The binder covers a patch of an archaeal SUI1 domain-containing protein made up of a strand near the end of the chain and the loops around it. This surface offers backbone groups for hydrogen bonding, small and branched hydrophobic side chains, and several acidic ones.

The target sequence was: MSKPKNGQAHKMDRPAKEADELDLADTLKHLDRESAHFVVRLETHHSGRLVTVIQPHDLIKDSVDLPRLAHKLKERLGTSGDVENGRIILHGDHRDQVGNELARLGVTAESVEII

The starting design, a 76-residue minibinder, was: PEIRPFEHNGRRYTLEIHPRRRGNGSPAVRVEIRDEDGELLPPPFAAFRSASVPYERLLERARRAIDALEALEAAQ

Backbone model:
Amino acid sequence: MSKPKNGQAHKMDRPAKEADELDLADTLKHLDRESAHFVVRLETHHSGRLVTVIQPHDLIKDSVDLPRLAHKLKERLGTSGDVENGRIILHGDHRDQVGNELARLGVTAESVEII
Amino acid sequence: PEIRPFEHNGRRYTLEIHPRRRGNGSPAVRVEIRDEDGELLPPPFAAFRSASVPYERLLERARRAIDALEALEAAQ
């Protein structure tokens, strides 16, 4: 009576492309569990003024048009800001409003983490 | 963050529980699991996000993550 060592892993008749898609789906599942798609945090500028920083996750950073998103957020929130080092910097504390604006753009509340 | 030591399967760990809010403002946490050397467990066992639930529920999830890590290591 013998037990297979690392279980049974017969190659399915699926093409390798489908296996790659399953690996991507598994990766996105683990991303949702560990990390938000956007992190919103308050930081203190060297001048002592508060800024709201919106950081996309590295895995989605290239899929997000940050300059366009920043422009929309500045208009909606009535504030100034810029894009620096792959993140959006808004003057002032906008943590209570940024999530709603992201939701208007189709970003689910659960995928946004506010600190 | 809230830092809570615990033991599981004869080893010591630490939960780091970081308060968060979701985009709609609802309370949430990010939980990180560190071994006795202070190092995060390997991905994907290092952390998870949760609604704001009692500590015992977070601990239960952490213990399941540790058990899963140990099972993976035993299979290798």

All structures and outcomes here were computed rather than measured, and real binding may differ.

In the starting model, binder Arg20 and Arg21, on the second strand, formed salt bridges with target Glu113 and Asp96, respectively. The following binder loop lay against target Ala109 and Val112, while the fourth strand reached target Glu34, Ser35 and Ala36. Every substitution was made in the binder, and each mutant was built on and compared with the best design so far, the current lead.

It seemed from the prediction that Phe45Lys and Ala46Leu, when placed in the starting design, were favorable to binding. Both original loop residues had only grazed target Glu34. The larger Leu46 packed against it, while Lys45 made no lasting contact. Elsewhere, binder Arg30 gained a salt bridge to target Glu113 and binder Phe48 settled on target Ala36, although some hydrogen bonds to the target backbone were lost. Neither substitution could be credited alone, and both were carried forward in the current lead.

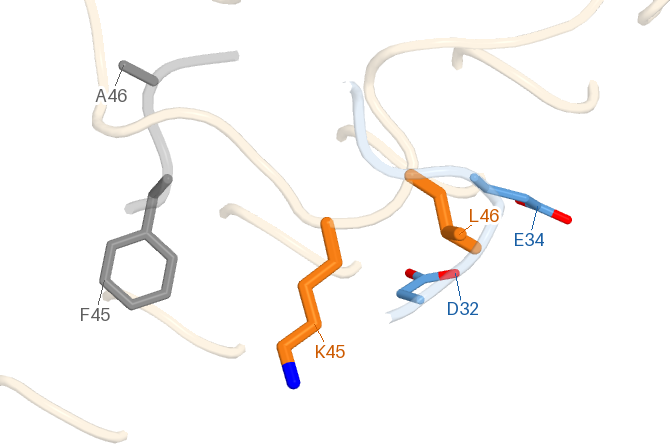
Phe45Lys and Ala46Leu near target Asp32 and Glu34, with the old binder laid onto the new pose, old side chains gray, new ones orange and target residues blue. In every panel, a dashed line is a polar contact in that particular model; the text counts only contacts that most of the models share.

Carrying Arg21Thr and Phe48Leu, the binder was greatly impaired in predicted binding relative to the current lead. Arg21 had paired with target Asp96 and rested on Ile114, while Phe48, on the fourth strand, had covered target Ala36, Val112 and Glu113. The mutant could not be placed reliably. Loss of the charge, the ring or both may have been responsible.

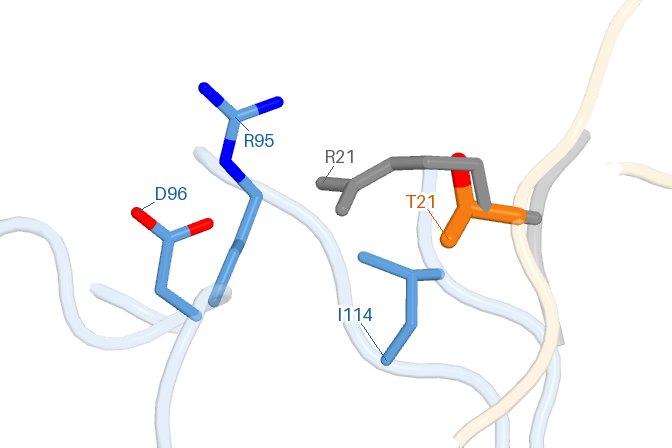
Arg21Thr beside target Arg95, Asp96 and Ile114.

Binding was modelled for Arg20Glu with Phe48Ile, which hurt it severely. No dependable pose emerged. An acid now replaced the salt-bridge partner of target Glu113, plausibly turning attraction into repulsion, but the simultaneous loss of the Phe48 ring obscured the cause.

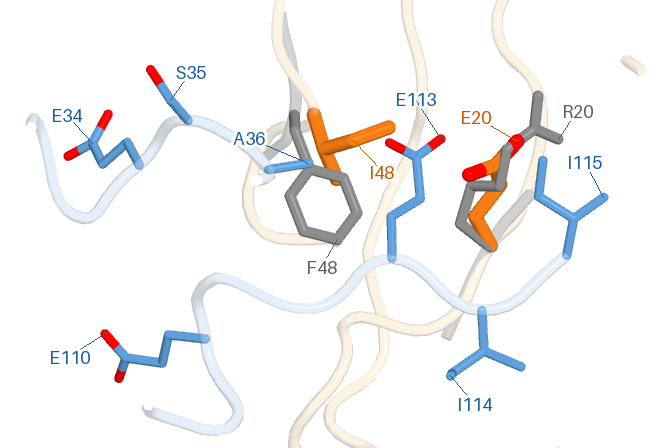
Arg20Glu and Phe48Ile, laid onto the earlier pose, near target Ala36, Glu113 and Ile115.

When Arg20Val was applied, contact with the target was expected to weaken sharply. Arginine had offered both a charge for target Glu113 and a long stem that lay against Glu113 and Ile115. With valine the pose became uncertain, suggesting that a short hydrophobic group could not replace this combination of reach and charge.

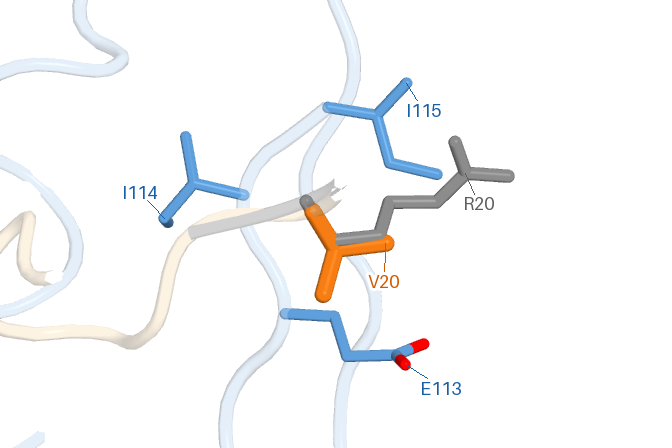
Arg20Val beside target Glu113, Ile114 and Ile115.

The complex bearing Gly23Phe was predicted to be far looser than that of the current lead. This loop glycine had made backbone hydrogen bonds with target Ala109 and Val112, and the mutant found no convincing fit. Glycine permits close approach and unusual backbone angles, either of which a bulky ring could have prevented.

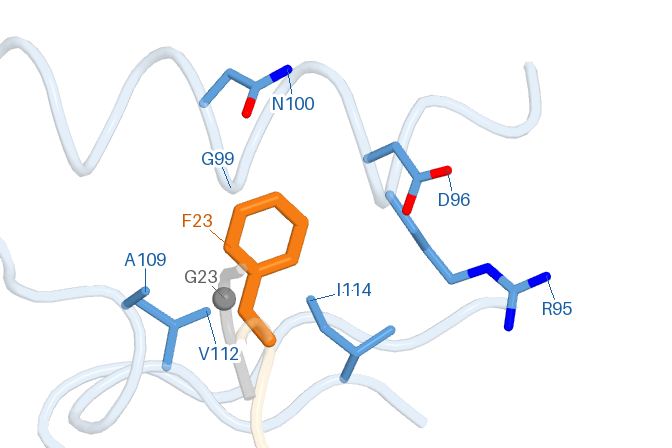
Gly23Phe among target Asp96, Gly99, Asn100, Ala109 and Val112.

Taken on its own, Arg22Ser appeared roughly neutral for computed binding and was not kept. On the second strand, Arg22 had leaned on target Glu110 and hydrogen-bonded to its backbone, whereas serine only brushed target Ala109, Val112 and Ile114. The arginine's contacts therefore seemed dispensable.

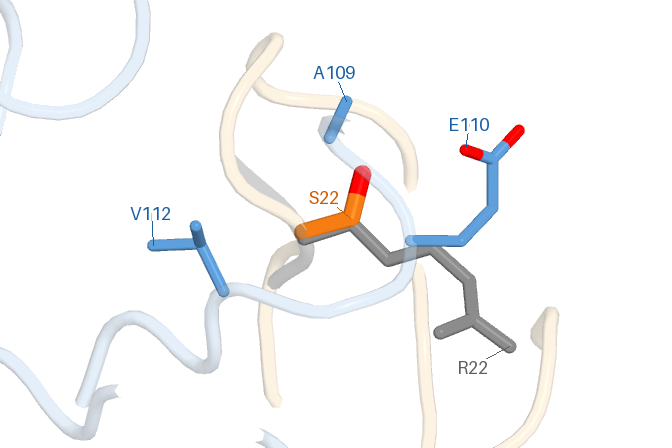
Arg22Ser beside target Ala109, Glu110 and Val112.

It seemed that Asn24Phe, when placed in the current lead, was highly unfavorable to predicted binding. Asn24 had sat against target Ala109, and its replacement left no trustworthy pose. Although alanine is nonpolar, the loop may have lacked room for a ring or needed asparagine to hold its turn.

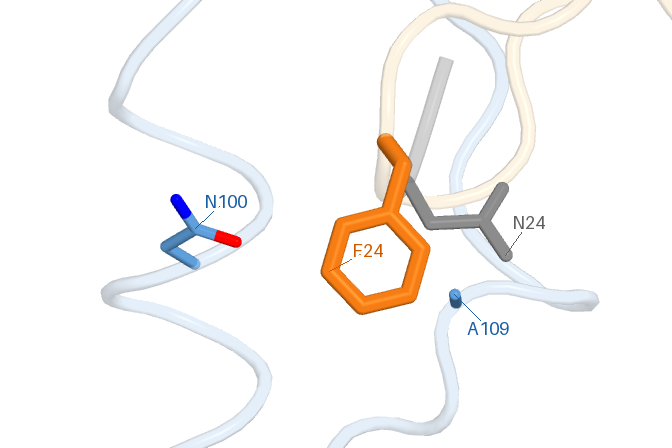
Asn24Phe, laid onto the earlier pose, near target Asn100 and Ala109.

Carrying Arg21Leu and Arg30His, the binder was predicted to be much impaired. The arginines had formed salt bridges with target Asp96 and Glu113, respectively, and without them its placement was doubtful. Leucine is uncharged and histidine mostly neutral, so both bridges were probably lost, though their separate costs remained unknown.

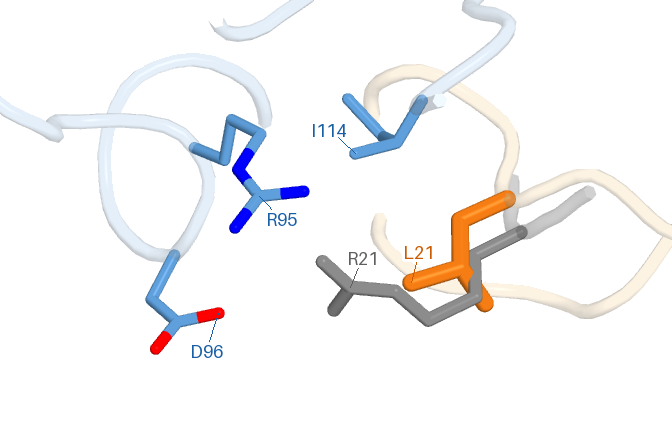
Arg21Leu, laid onto the earlier pose, near target Arg95, Asp96 and Ile114.

Binding was computed for Arg30Tyr, which hurt it greatly. From the third strand, Arg30 had both lain against target Glu113 and paired with its charge. Tyrosine gave no settled pose, suggesting that a neutral ring was a poor stand-in for a flexible cation beside this acid.

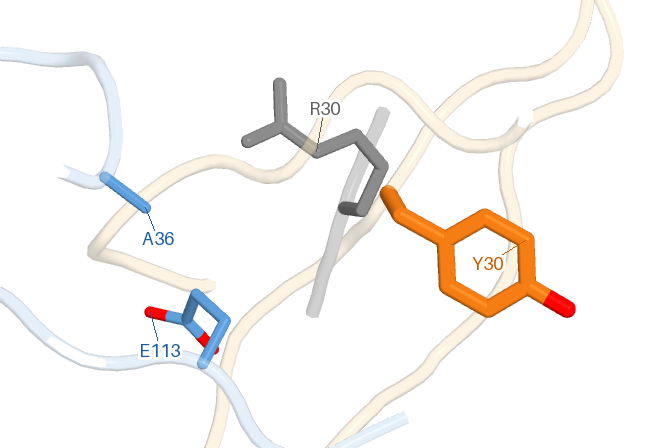
Arg30Tyr beside target Ala36 and Glu113.

When Leu46Ala and Arg63Lys were applied, contact with the target was expected to persist about unchanged. Alanine still packed against target Glu34, and position 63, in the binder's helix, made no steady contact with either side chain. Leucine's extra bulk thus seemed unnecessary, but the current lead was retained.

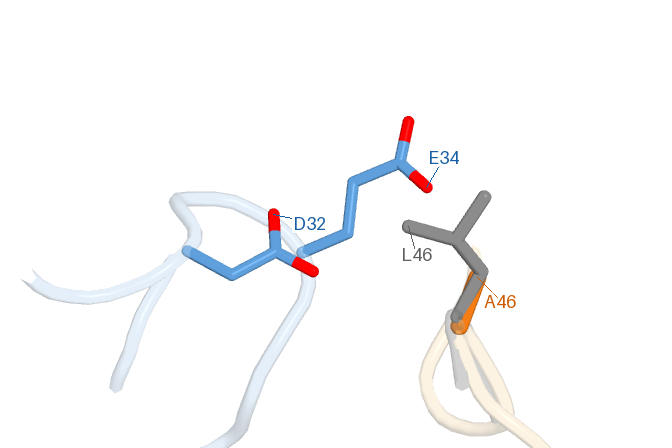
Leu46Ala beside target Asp32 and Glu34.

The complex formed with the Phe48Tyr mutant was modelled as much looser. Tyrosine still lay on target Ala36 and Glu113, but it traded packing on Val112 for a hydrogen bond to that residue's backbone and added another to Glu113. Burying a hydroxyl means stripping away its water and finding room for it, costs that the new bonds may not have repaid.

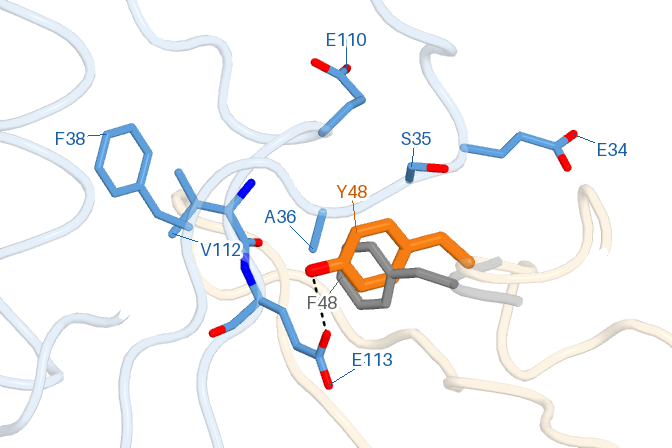
Phe48Tyr among target Ala36, Phe38, Val112 and Glu113.

Taken as a pair, Asn24Asp and Lys45Phe appeared to disfavor predicted binding. Asp24 still touched target Ala109, and position 45 still had no steady partner. Target Glu34 lost its contact with binder Leu46 but gained a backbone hydrogen bond with binder Phe48 and a salt bridge with binder Arg61. These contacts did not clearly explain the decline, although making the binder more negative near an acidic surface may have contributed.

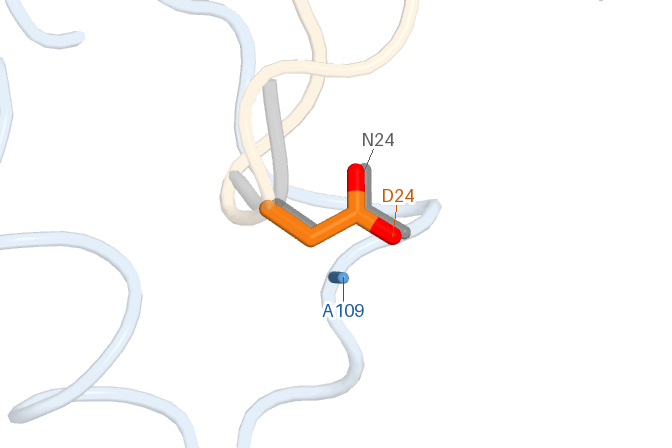
Asn24Asp beside target Ala109.

It seemed from the model that Leu46Arg and Phe48Asn were strongly unfavorable to binding. Arg46 added a salt bridge to target Glu34. However, Asn48 offered only a hydrogen bond to target Glu113 in place of the ring's packing, and binder Arg30 lost its bridge to that acid. The losses apparently outweighed the new charge pair.

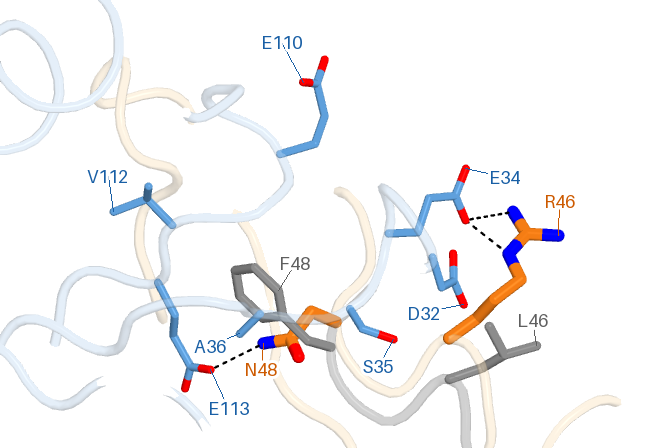
Leu46Arg and Phe48Asn near target Glu34, Ala36, Val112 and Glu113.

Carrying Phe48His, the binder was severely impaired in computed binding. Histidine left the phenylalanine's partners for target Glu110 and Ser111, hydrogen-bonding to the Glu110 backbone. A new salt bridge between binder Arg61 and target Glu34 did not compensate. A smaller, polar ring seemed unable to hold the hydrophobic site.

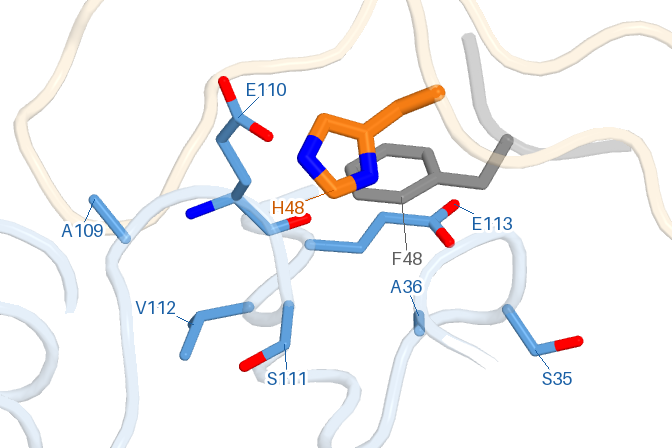
Phe48His among target Ala36, Glu110, Ser111, Val112 and Glu113.

Binding was predicted for Arg30Tyr with Phe48Met, which hurt it badly. Both original residues had contacted target Glu113, and the mutant had no reliable placement. Since Arg30Tyr alone had already been very damaging, this result said little about methionine.

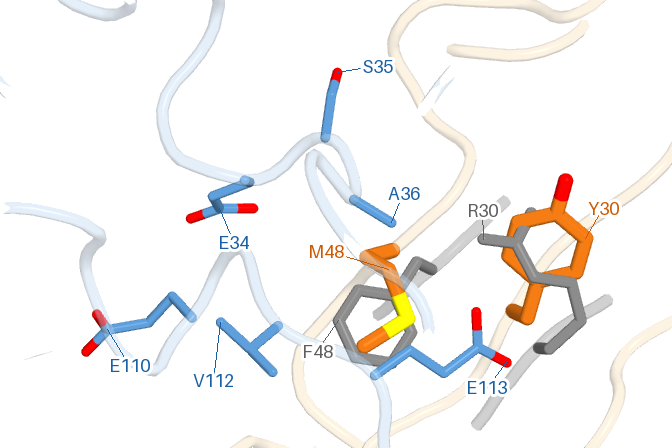
Arg30Tyr and Phe48Met near target Ala36, Val112 and Glu113.

When Arg22Phe was applied, contact with the target was expected to strengthen. Phenylalanine gave up the hydrogen bond to the backbone of target Glu110 but packed against both Ala109 and Glu110. A flat ring probably covered the alanine methyl and the glutamate's carbon stem better than a flexible arginine had. This mutant became the current lead.

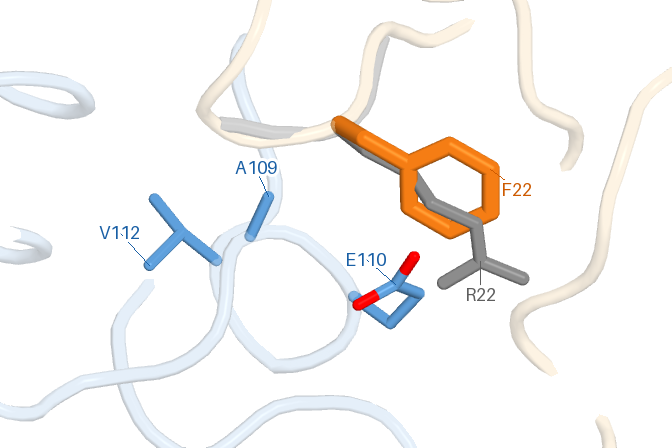
Arg22Phe beside target Ala109, Glu110 and Val112.

The complex bearing Asn24Leu and Leu46Ile was computed to be far looser than that of the current lead. No credible pose was found. Asn24 had rested on target Ala109, whereas Leu46 no longer made steady contact in this lead, so position 24 was the likelier cause.

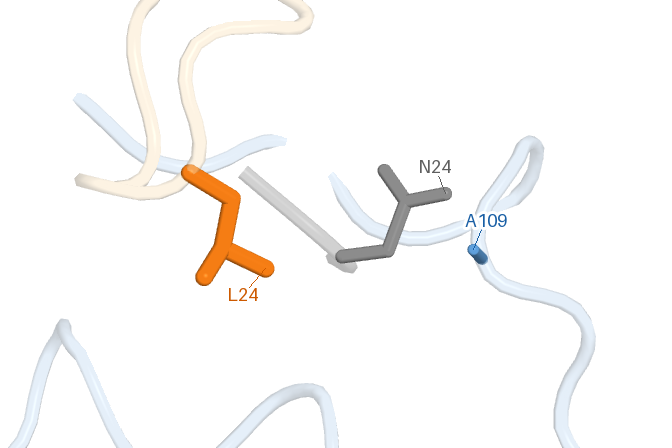
Asn24Leu, laid onto the earlier pose, near target Ala109.

Taken on its own, Asn24Leu appeared to disfavor modelled binding heavily. The contact with target Ala109 again gave way to an uncertain pose, so this substitution sufficed to do the damage. Leucine and phenylalanine both unsettled the complex, while the similarly shaped aspartate had kept the contact, suggesting that this loop needed a compact, polar residue suited to turns.

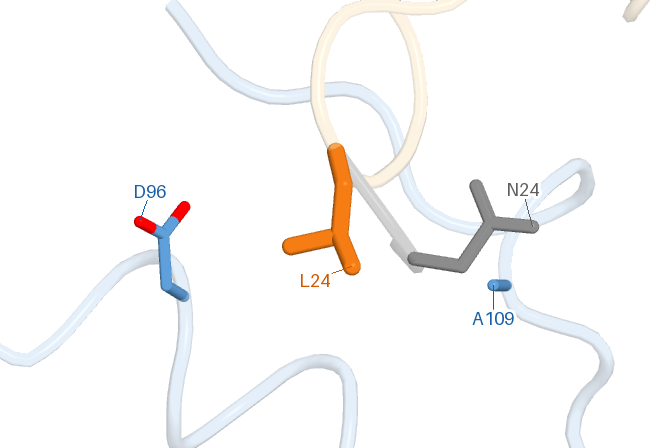
Asn24Leu beside target Asp96 and Ala109.

It seemed that Phe48Asn, when placed in the current lead, was very unfavorable to predicted binding. Asparagine still touched target Glu113 but no longer covered Ala36 or Val112, and binder Arg30 stopped packing against Glu113. The ring may therefore have both filled the hydrophobic site and supported the nearby arginine.

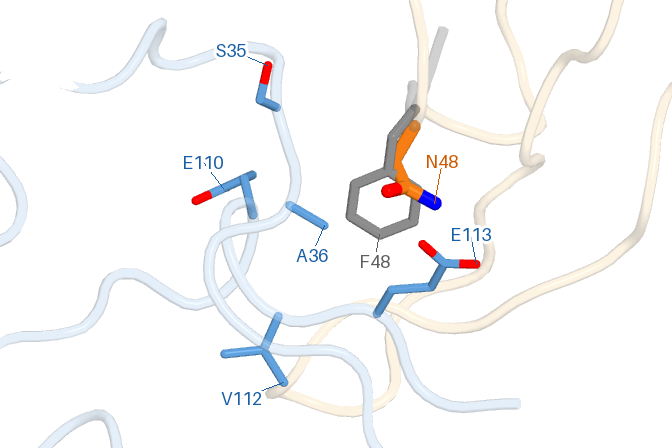
Phe48Asn among target Ala36, Val112 and Glu113.

The best design overall carried Arg22Phe, Phe45Lys and Ala46Leu. Its interface was modelled with confidence, and its predicted binding was far better than that of the starting design.

Its sequence was: PEIRPFEHNGRRYTLEIHPRRFGNGSPAVRVEIRDEDGELLPPPKLAFRSASVPYERLLERARRAIDALEALEAAQ

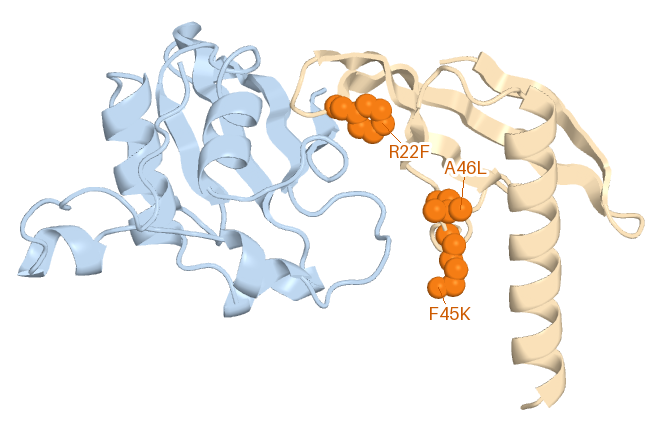
The whole final complex, with the target pale blue, the binder pale orange and side chains that differ from the start as orange spheres.

Against this target, the predictions favored long, positive side chains facing the acids: binder Arg20 and Arg30 at target Glu113, and probably binder Arg21 at target Asp96, although it was never changed alone. They favored Gly23 and Asn24 in the binder loop beside target Ala109, with phenylalanine at position 22 covering target Ala109 and Glu110. Binder position 48 called for a nonpolar ring over target Ala36 and Val112, while positions 45 and 46 made no steady contact in the final model. The changes to avoid were removing the arginines around Glu113, putting bulky hydrophobic groups at positions 23 or 24, and exchanging the packing of Phe48 for polar contacts, even ones that added hydrogen bonds.